# Side-chain swaps in a minibinder against ribosomal protein uL10

The target is the bacterial large ribosomal subunit protein uL10.

Target sequence: MVLKREEKERLVAELHEKFKEVRAVILTDFTGLDVAQLSRLRRQLQERGMEYRVVKNTLLRRASQKTALEALAEHFVGPNAVVLSYEDPVLPAKILVDFAKEEPELQIKAGFVEGRVLEPKDVKALATLPPREVLIGQMVGLLKAPLAMLVGVLQAPMRELVGVLQAIKEGKSE

Starting binder: GLEELKRLYDRFFELFLKRAREYFEGEFGEEERERRQQFLVISFGALQILNEFIRHPEELTEEELEAIIRALRKQVEAMEAQ

Backbone model:
Amino acid sequence: MVLKREEKERLVAELHEKFKEVRAVILTDFTGLDVAQLSRLRRQLQERGMEYRVVKNTLLRRASQKTALEALAEHFVGPNAVVLSYEDPVLPAKILVDFAKEEPELQIKAGFVEGRVLEPKDVKALATLPPREVLIGQMVGLLKAPLAMLVGVLQAPMRELVGVLQAIKEGKSE
Amino acid sequence: GLEELKRLYDRFFELFLKRAREYFEGEFGEEERERRQQFLVISFGALQILNEFIRHPEELTEEELEAIIRALRKQVEAMEAQ
Repeated sequence: MVLKREEKERLVAELHEKFKEVRAVILTDFTGLDVAQLSRLRRQLQERGMEYRVVKNTLLRRASQKTALEALAEHFVGPNAVVLSYEDPVLPAKILVDFAKEEPELQIKAGFVEGRVLEPKDVKALATLPPREVLIGQMVGLLKAPLAMLVGVLQAPMRELVGVLQAIKEGKSE
Repeated sequence: GLEELKRLYDRFFELFLKRAREYFEGEFGEEERERRQQFLVISFGALQILNEFIRHPEELTEEELEAIIRALRKQVEAMEAQ
């Protein structure tokens, strides 16, 4: 069904505002999936407060203008459905990776997490992490024990993180 | 300030992405898998902490912030003692 110009303009405006609010966007190629499979995936995502939308590339391109999602523009070719996640950057990756194991026709094309483009490998690695509500706790738990990892590359960034957080704490106390 | 927060966010994101791309590469055992996972948890966890302050600066209590700082400082000091 062809959308009227007014309906297309409303959709673009709606997506534009949503693109400003997302924590994560993941692009998928749904070629080879039937309606029942797509409906099942959409329901799994919707149950967790996310959206799964099949959108024409010209509308995606228009909606992404003057947002950070312009960085995904090279991926707005061919079939596209977008996952929009507003609260958890990890959960959409987990759901999509698990779905693709059962339905291999689903292809992850790219992701976008708070200003950065993710390749499919990055999305798959992201899917291995715990959900947001447990992630920080697990990080703190790991830091309380000796780590068997590449200490050198983390030392300077972690020292800087301590400094930034201390400054924020002192600002709150004053 | 905000510029310092964003710069540090970019550093942790770059560290995360480099390891994420390599996460499944090669043949490796459970011990190496755990090391790779720990790095991703730490780097991405740092991103979520920084993002919390960028987007919702008032959500962490002073007590929660102090606990996070204490854990991080202890680990940095352990790294420097080596």

All structures and outcomes here are computed, with no laboratory measurement behind them.

## 1. Gln38Glu/Ala46Met

Gln38Glu/Ala46Met appears to impair predicted binding severely. In the starting binder's second helix, Gln38 rests against target Leu142, while Ala46 grazes target Met139 and Leu161. The mutant cannot be placed reliably, so either the new charge or the added bulk could be responsible.

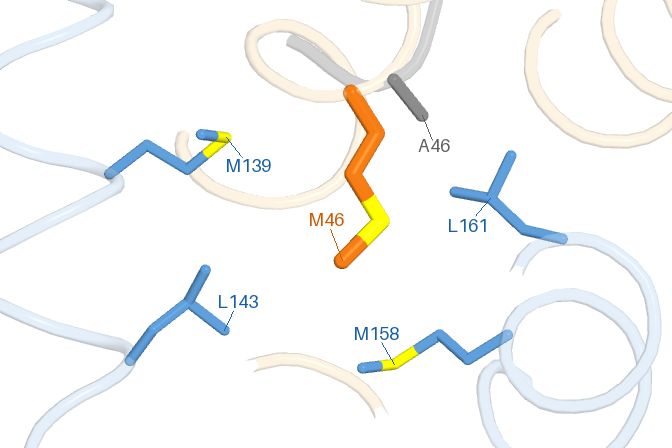
Ala46Met, with the old side chain in gray, the new one in orange, and target Met139, Leu143, Met158 and Leu161 in blue. Here and below, any dashes link polar atoms that lie close in one sampled model; the description keeps to bonds found in a majority of the models.

## 2. Arg21Leu

After Arg21Leu, the modelled interface is plausibly less stable. Arg21, in the binder's first helix, forms salt bridges with target Glu119 and Asp122, whereas leucine only brushes target Leu118 and Asp122. The binder shifts, and its Asp10 loses a salt bridge to target Arg116, suggesting that charge pairing helps position this helix.

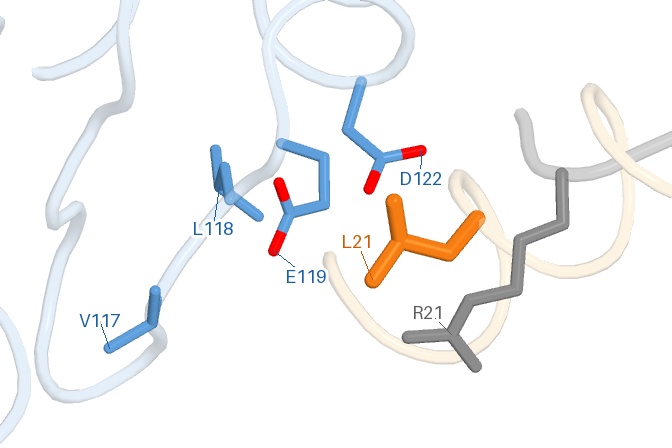
Arg21Leu beside target Leu118, Glu119 and Asp122.

## 3. Leu8Pro

Relative to the current lead, still the starting design, Leu8Pro is predicted to be highly detrimental to binding. Binder Leu8 lies against target Pro157, Glu160 and Leu161, but the mutant has no dependable placement. Proline lacks a backbone amide hydrogen and probably disrupts the first helix.

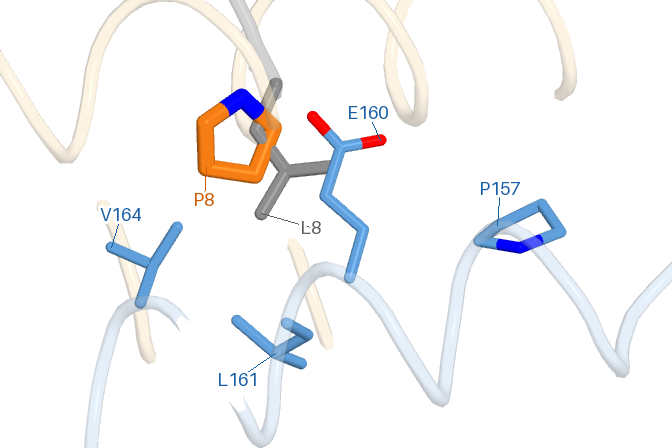
Leu8Pro with target Pro157, Glu160, Leu161 and Val164.

## 4. Leu15Asn/Arg35Tyr

The computed result for Leu15Asn/Arg35Tyr points to a large loss in affinity. Binder Leu15 meets target Pro157, and binder Arg35 skims target Met149. No reliable complex emerges for the mutant. Making a nonpolar contact polar at position 15 may be costly, although the swaps are not separated.

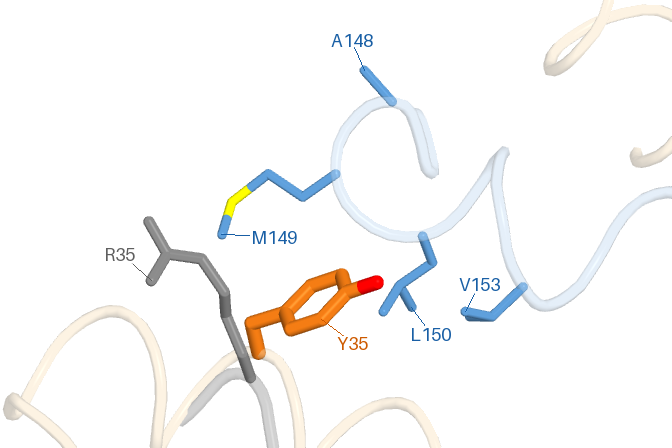
Arg35Tyr near target Ala148, Met149, Leu150 and Val153.

## 5. Glu14Tyr/Ile42Asp

Incorporating Glu14Tyr/Ile42Asp is expected to reduce affinity sharply. Binder Glu14 hardly reaches target Arg116, while binder Ile42 sits against target Leu143. The mutant's placement is uncertain, but burying aspartate in a hydrophobic patch is a plausible penalty, to which the tyrosine may add.

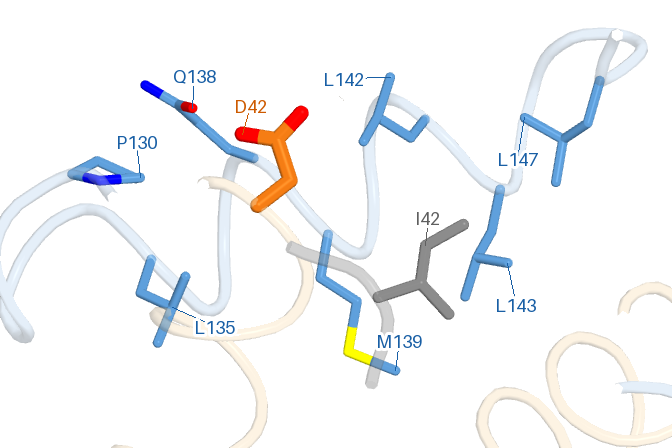
Ile42Asp overlaid on the earlier design's pose, near target Met139, Leu142 and Leu143.

## 6. Gln75Phe

Gln75Phe appears to improve predicted binding. In the binder's third helix, Gln75 contacts target Leu143, Leu147 and Met158; phenylalanine instead lies against target Pro157, Met158 and Leu161. A hydrophobic side chain probably suits this nonpolar surface better than an amide does.

Contacts also rearrange elsewhere. Binder Gln48 gains a hydrogen bond to target Arg132 and binder Gln82 reaches target Leu154, while binder Phe12 leaves target Met158 and Leu161. This mutant becomes the current lead.

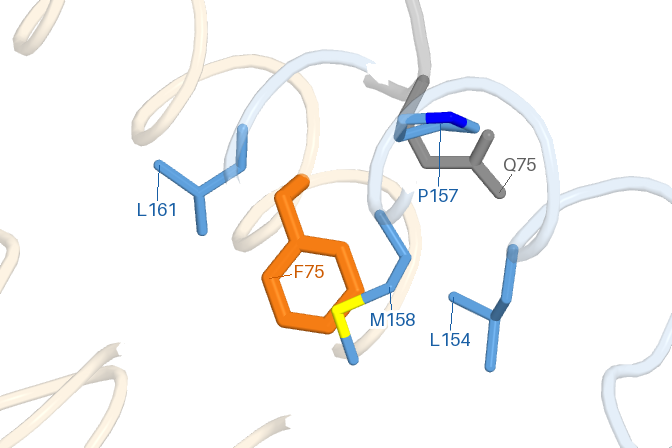
Gln75Phe, with the old binder overlaid on the new pose, near target Leu154, Pro157, Met158 and Leu161.

## 7. Arg35Phe/Glu64Asp

After Arg35Phe/Glu64Asp, the modelled interface is about as stable as before. Phenylalanine at binder position 35 keeps the contact with target Met149 and adds target Ala148. The shorter acid at binder position 64 stays against target Ile168 but loses the salt bridge to target Lys172. These effects may cancel or both be small, and neither swap is kept.

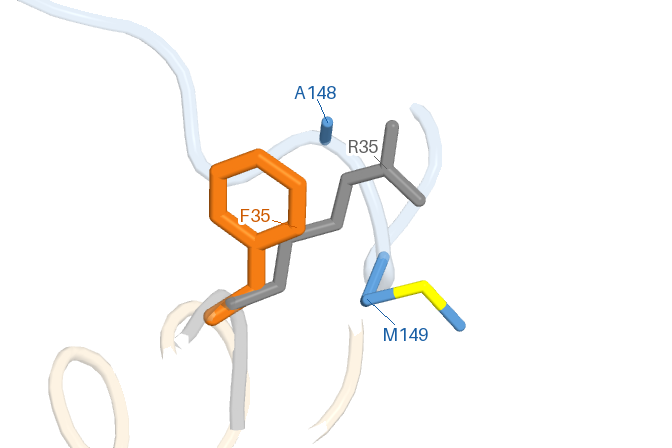
Arg35Phe beside target Ala148 and Met149.

## 8. Val41Thr/Ala81Ser

Relative to the current lead, Val41Thr/Ala81Ser is predicted to benefit binding. In the binder's second helix, Thr41 retains valine's contacts with target Pro130, Leu135 and Gln138. Nearby, binder Gln37 gains a hydrogen bond to the backbone of target Thr128, and binder Ile42 reaches target Gln138.

Threonine keeps valine's branched shape, and its hydroxyl may suit this partly polar site. Binder residue 81 makes no lasting target contact in either form, though a contribution cannot be excluded. Both swaps are carried forward.

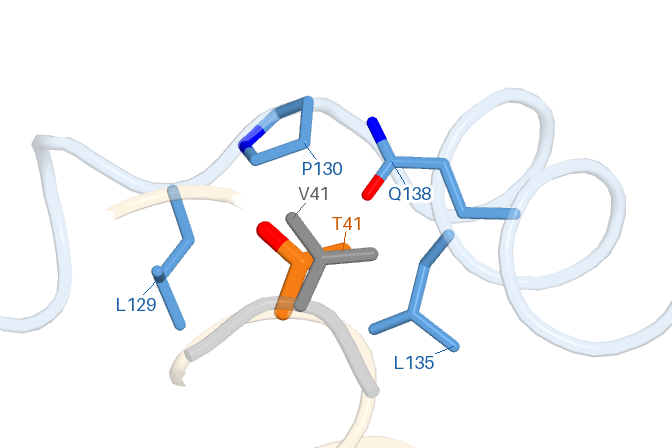
Val41Thr among target Leu129, Pro130, Leu135 and Gln138.

## 9. Gln38Ala/Ile42Val

For Gln38Ala/Ile42Val, the prediction is a probable loss in affinity. Shortening binder Gln38 removes its contact with target Met149. Valine at binder position 42 still meets target Leu142 and Met158 but no longer reaches target Gln138 or Met139. Thinner packing at either site could explain the result.

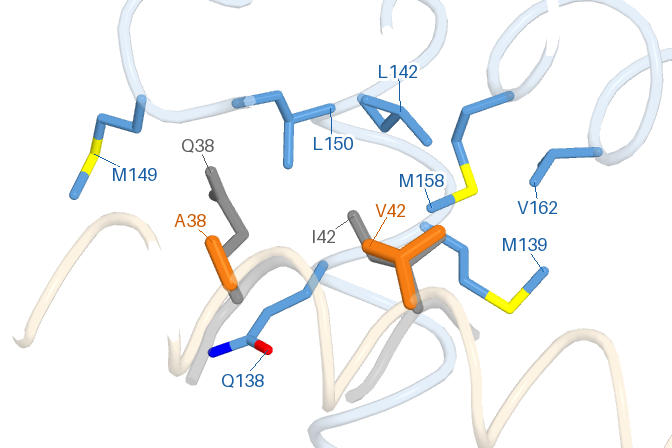
Gln38Ala/Ile42Val with target Gln138, Met139, Leu142, Met149 and Met158.

## 10. Phe13Gln/Gln38Ile

Incorporating Phe13Gln/Gln38Ile is expected to reduce affinity greatly. Phe13, in the binder's first helix, covers target Val113, Glu114 and Arg116. Glutamine hydrogen-bonds to the backbone of target Glu114 but gives up Val113. Binder Ile38 preserves the contact with target Met149, so the missing ring is the likelier cause, although it is not isolated here.

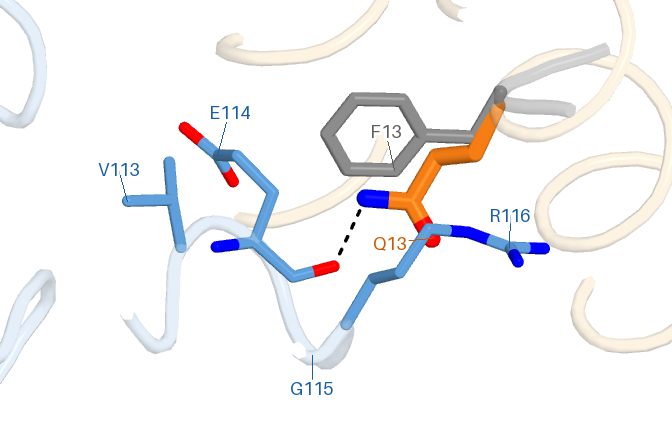
Phe13Gln beside target Val113, Glu114, Gly115 and Arg116.

## 11. Leu72Met

Leu72Met appears to have no real effect on predicted binding. In the binder's third helix, methionine touches target Leu161 more lightly than leucine does, while binder Gln38 picks up target Leu147. The position seems to tolerate a similarly sized hydrophobic residue, and the current lead is unchanged.

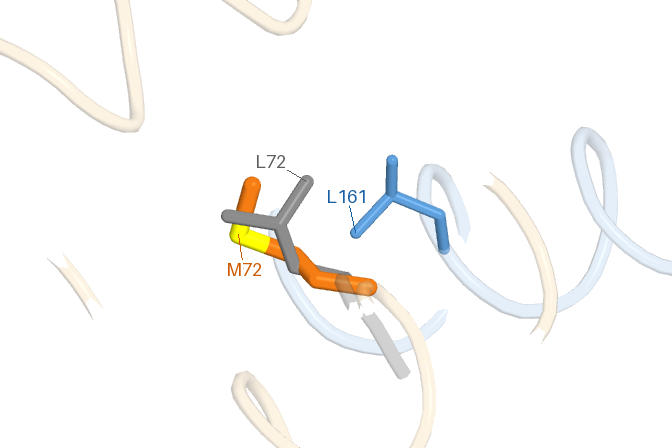
Leu72Met next to target Leu161.

## 12. Phe53Ile/Phe75Leu

With Phe53Ile/Phe75Leu, the modelled interface is plausibly as stable as before. Binder Phe53 contacts target Leu165 and Ile168, whereas isoleucine only grazes Leu165. Leucine at binder position 75 keeps target Pro157 and Met158 but loses Leu161. Neither ring seems essential if the replacement is hydrophobic, though new contacts, such as binder Leu60 with target Ile168, may compensate. The current lead retains both phenylalanines.

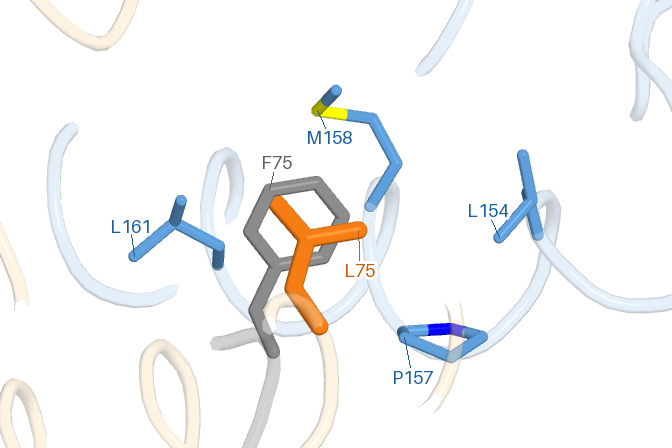
Phe75Leu with target Leu154, Pro157, Met158 and Leu161.

## 13. Phe13Asp

Compared with the current lead, Phe13Asp is predicted to be strongly detrimental to binding. The binder's new aspartate forms a salt bridge with target Arg116 but loses the ring's contacts with target Val113 and Glu114. This single swap suggests that a polar interaction cannot replace hydrophobic coverage here, in keeping with the glutamine mutant.

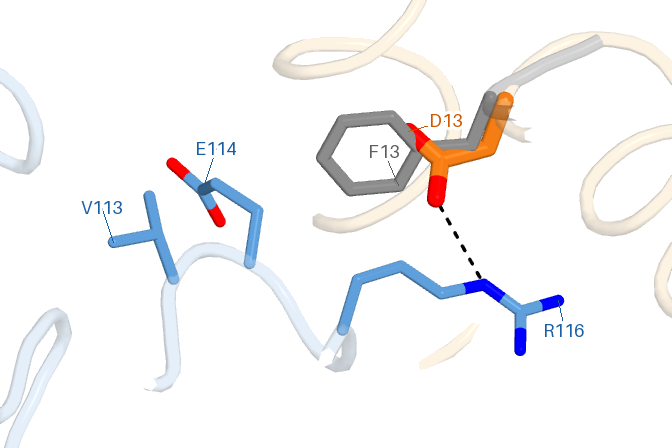
Phe13Asp beside target Val113, Glu114 and Arg116.

## 14. Thr41Ala/Asn51Asp

The computed result for Thr41Ala/Asn51Asp indicates a probable loss in affinity. Alanine at binder position 41 keeps target Pro130 but loses target Leu135 and Gln138. Binder Asn51 hydrogen-bonds to target Glu114, whereas aspartate places a like charge beside it. Lost packing and repulsion may both contribute.

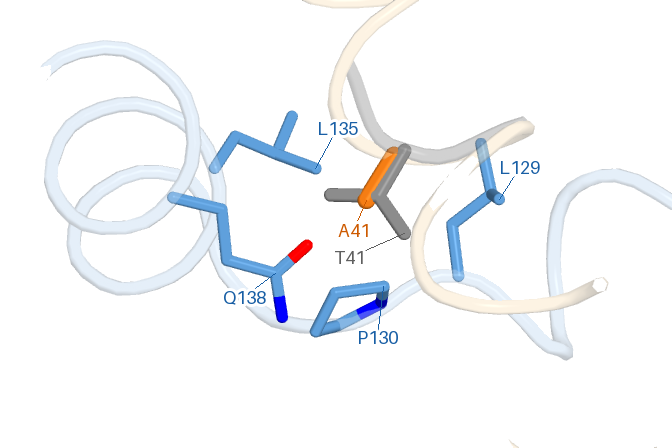
Thr41Ala among target Leu129, Pro130, Leu135 and Gln138.

## 15. Leu40Val/Ala78Trp

Incorporating Leu40Val/Ala78Trp is expected to lower affinity substantially. Binder residue 40 only skims target Leu129 in either form. Tryptophan at binder position 78 keeps alanine's contact with target Pro157 and adds target Gln155. However, binder Gln37 loses its hydrogen bond to target Thr128, and binder Phe39 leaves target Leu154. The large ring may unsettle the fit, although the valine could also matter.

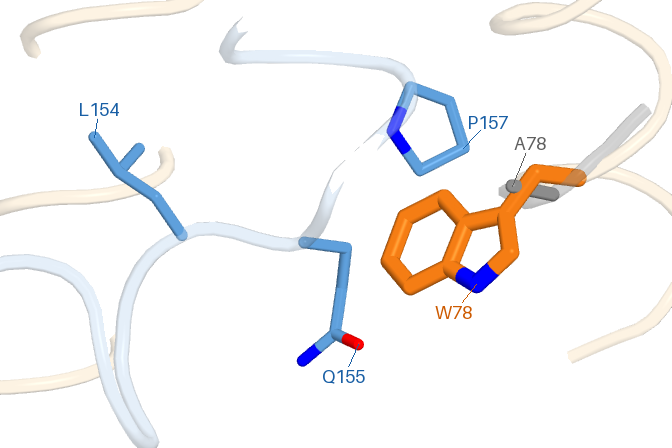
Ala78Trp near target Leu154, Gln155 and Pro157.

## 16. Ala46Tyr

Ala46Tyr appears to impair predicted binding severely. In the binder's second helix, alanine lightly touches target Met139, Leu161 and Leu165. Tyrosine presses against target Met139, Val162 and Leu165, while binder Phe39 loses target Met158. The contacts alone do not explain so large a drop, but crowding would fit both this result and the earlier mutant containing Ala46Met.

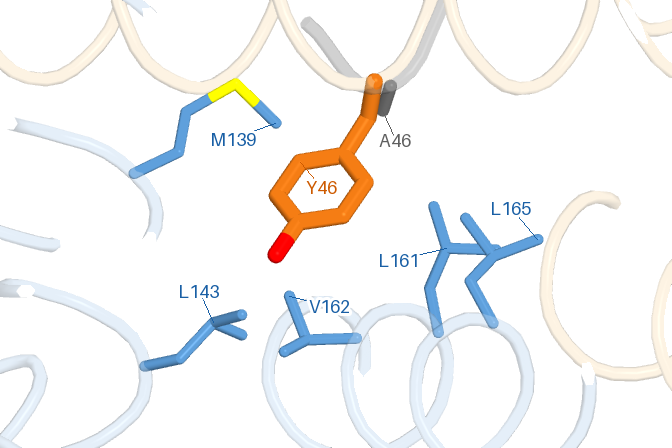
Ala46Tyr among target Met139, Leu161, Val162 and Leu165.

## Final design and target preferences

The best design is mutant 8, which carries Val41Thr/Gln75Phe/Ala81Ser. Its interface is modelled with confidence, and it is predicted to bind far better than the starting design.

Final binder: GLEELKRLYDRFFELFLKRAREYFEGEFGEEERERRQQFLTISFGALQILNEFIRHPEELTEEELEAIIRALRKFVEAMESQ

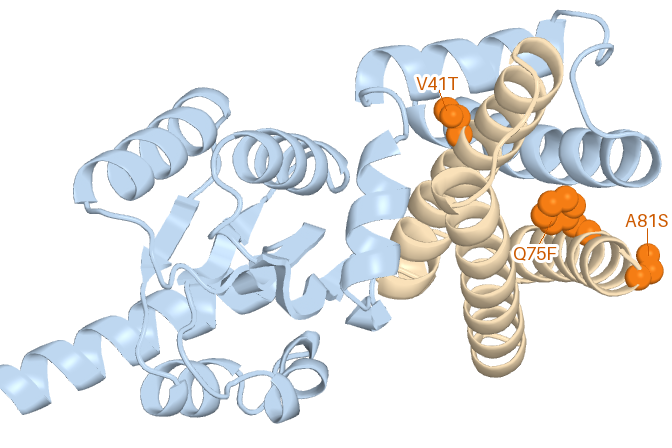
The final complex, with the target in pale blue, the binder in pale orange and the Val41Thr/Gln75Phe/Ala81Ser side chains as orange spheres.

The predictions favor hydrophobic anchors on each binder helix: phenylalanine at 13 against target Val113, isoleucine at 42 against target Met139 and Leu142, and phenylalanine or leucine at 75 against target Pro157 and Met158. Around these, they favor binder Arg21 paired with target Asp122. Binder Thr41 near target Gln138 and a neutral Asn51 facing target Glu114 also seem preferred, though their support, like that for binder Ile42, comes from combined swaps.

On the binder, the predictions disfavor proline at helical position 8, polar replacements at 13 and bulk at 46. Less certainly, they disfavor acids at 42 and 51 and a large ring at 78. An added contact or salt bridge is no assurance of better predicted binding when existing packing is lost.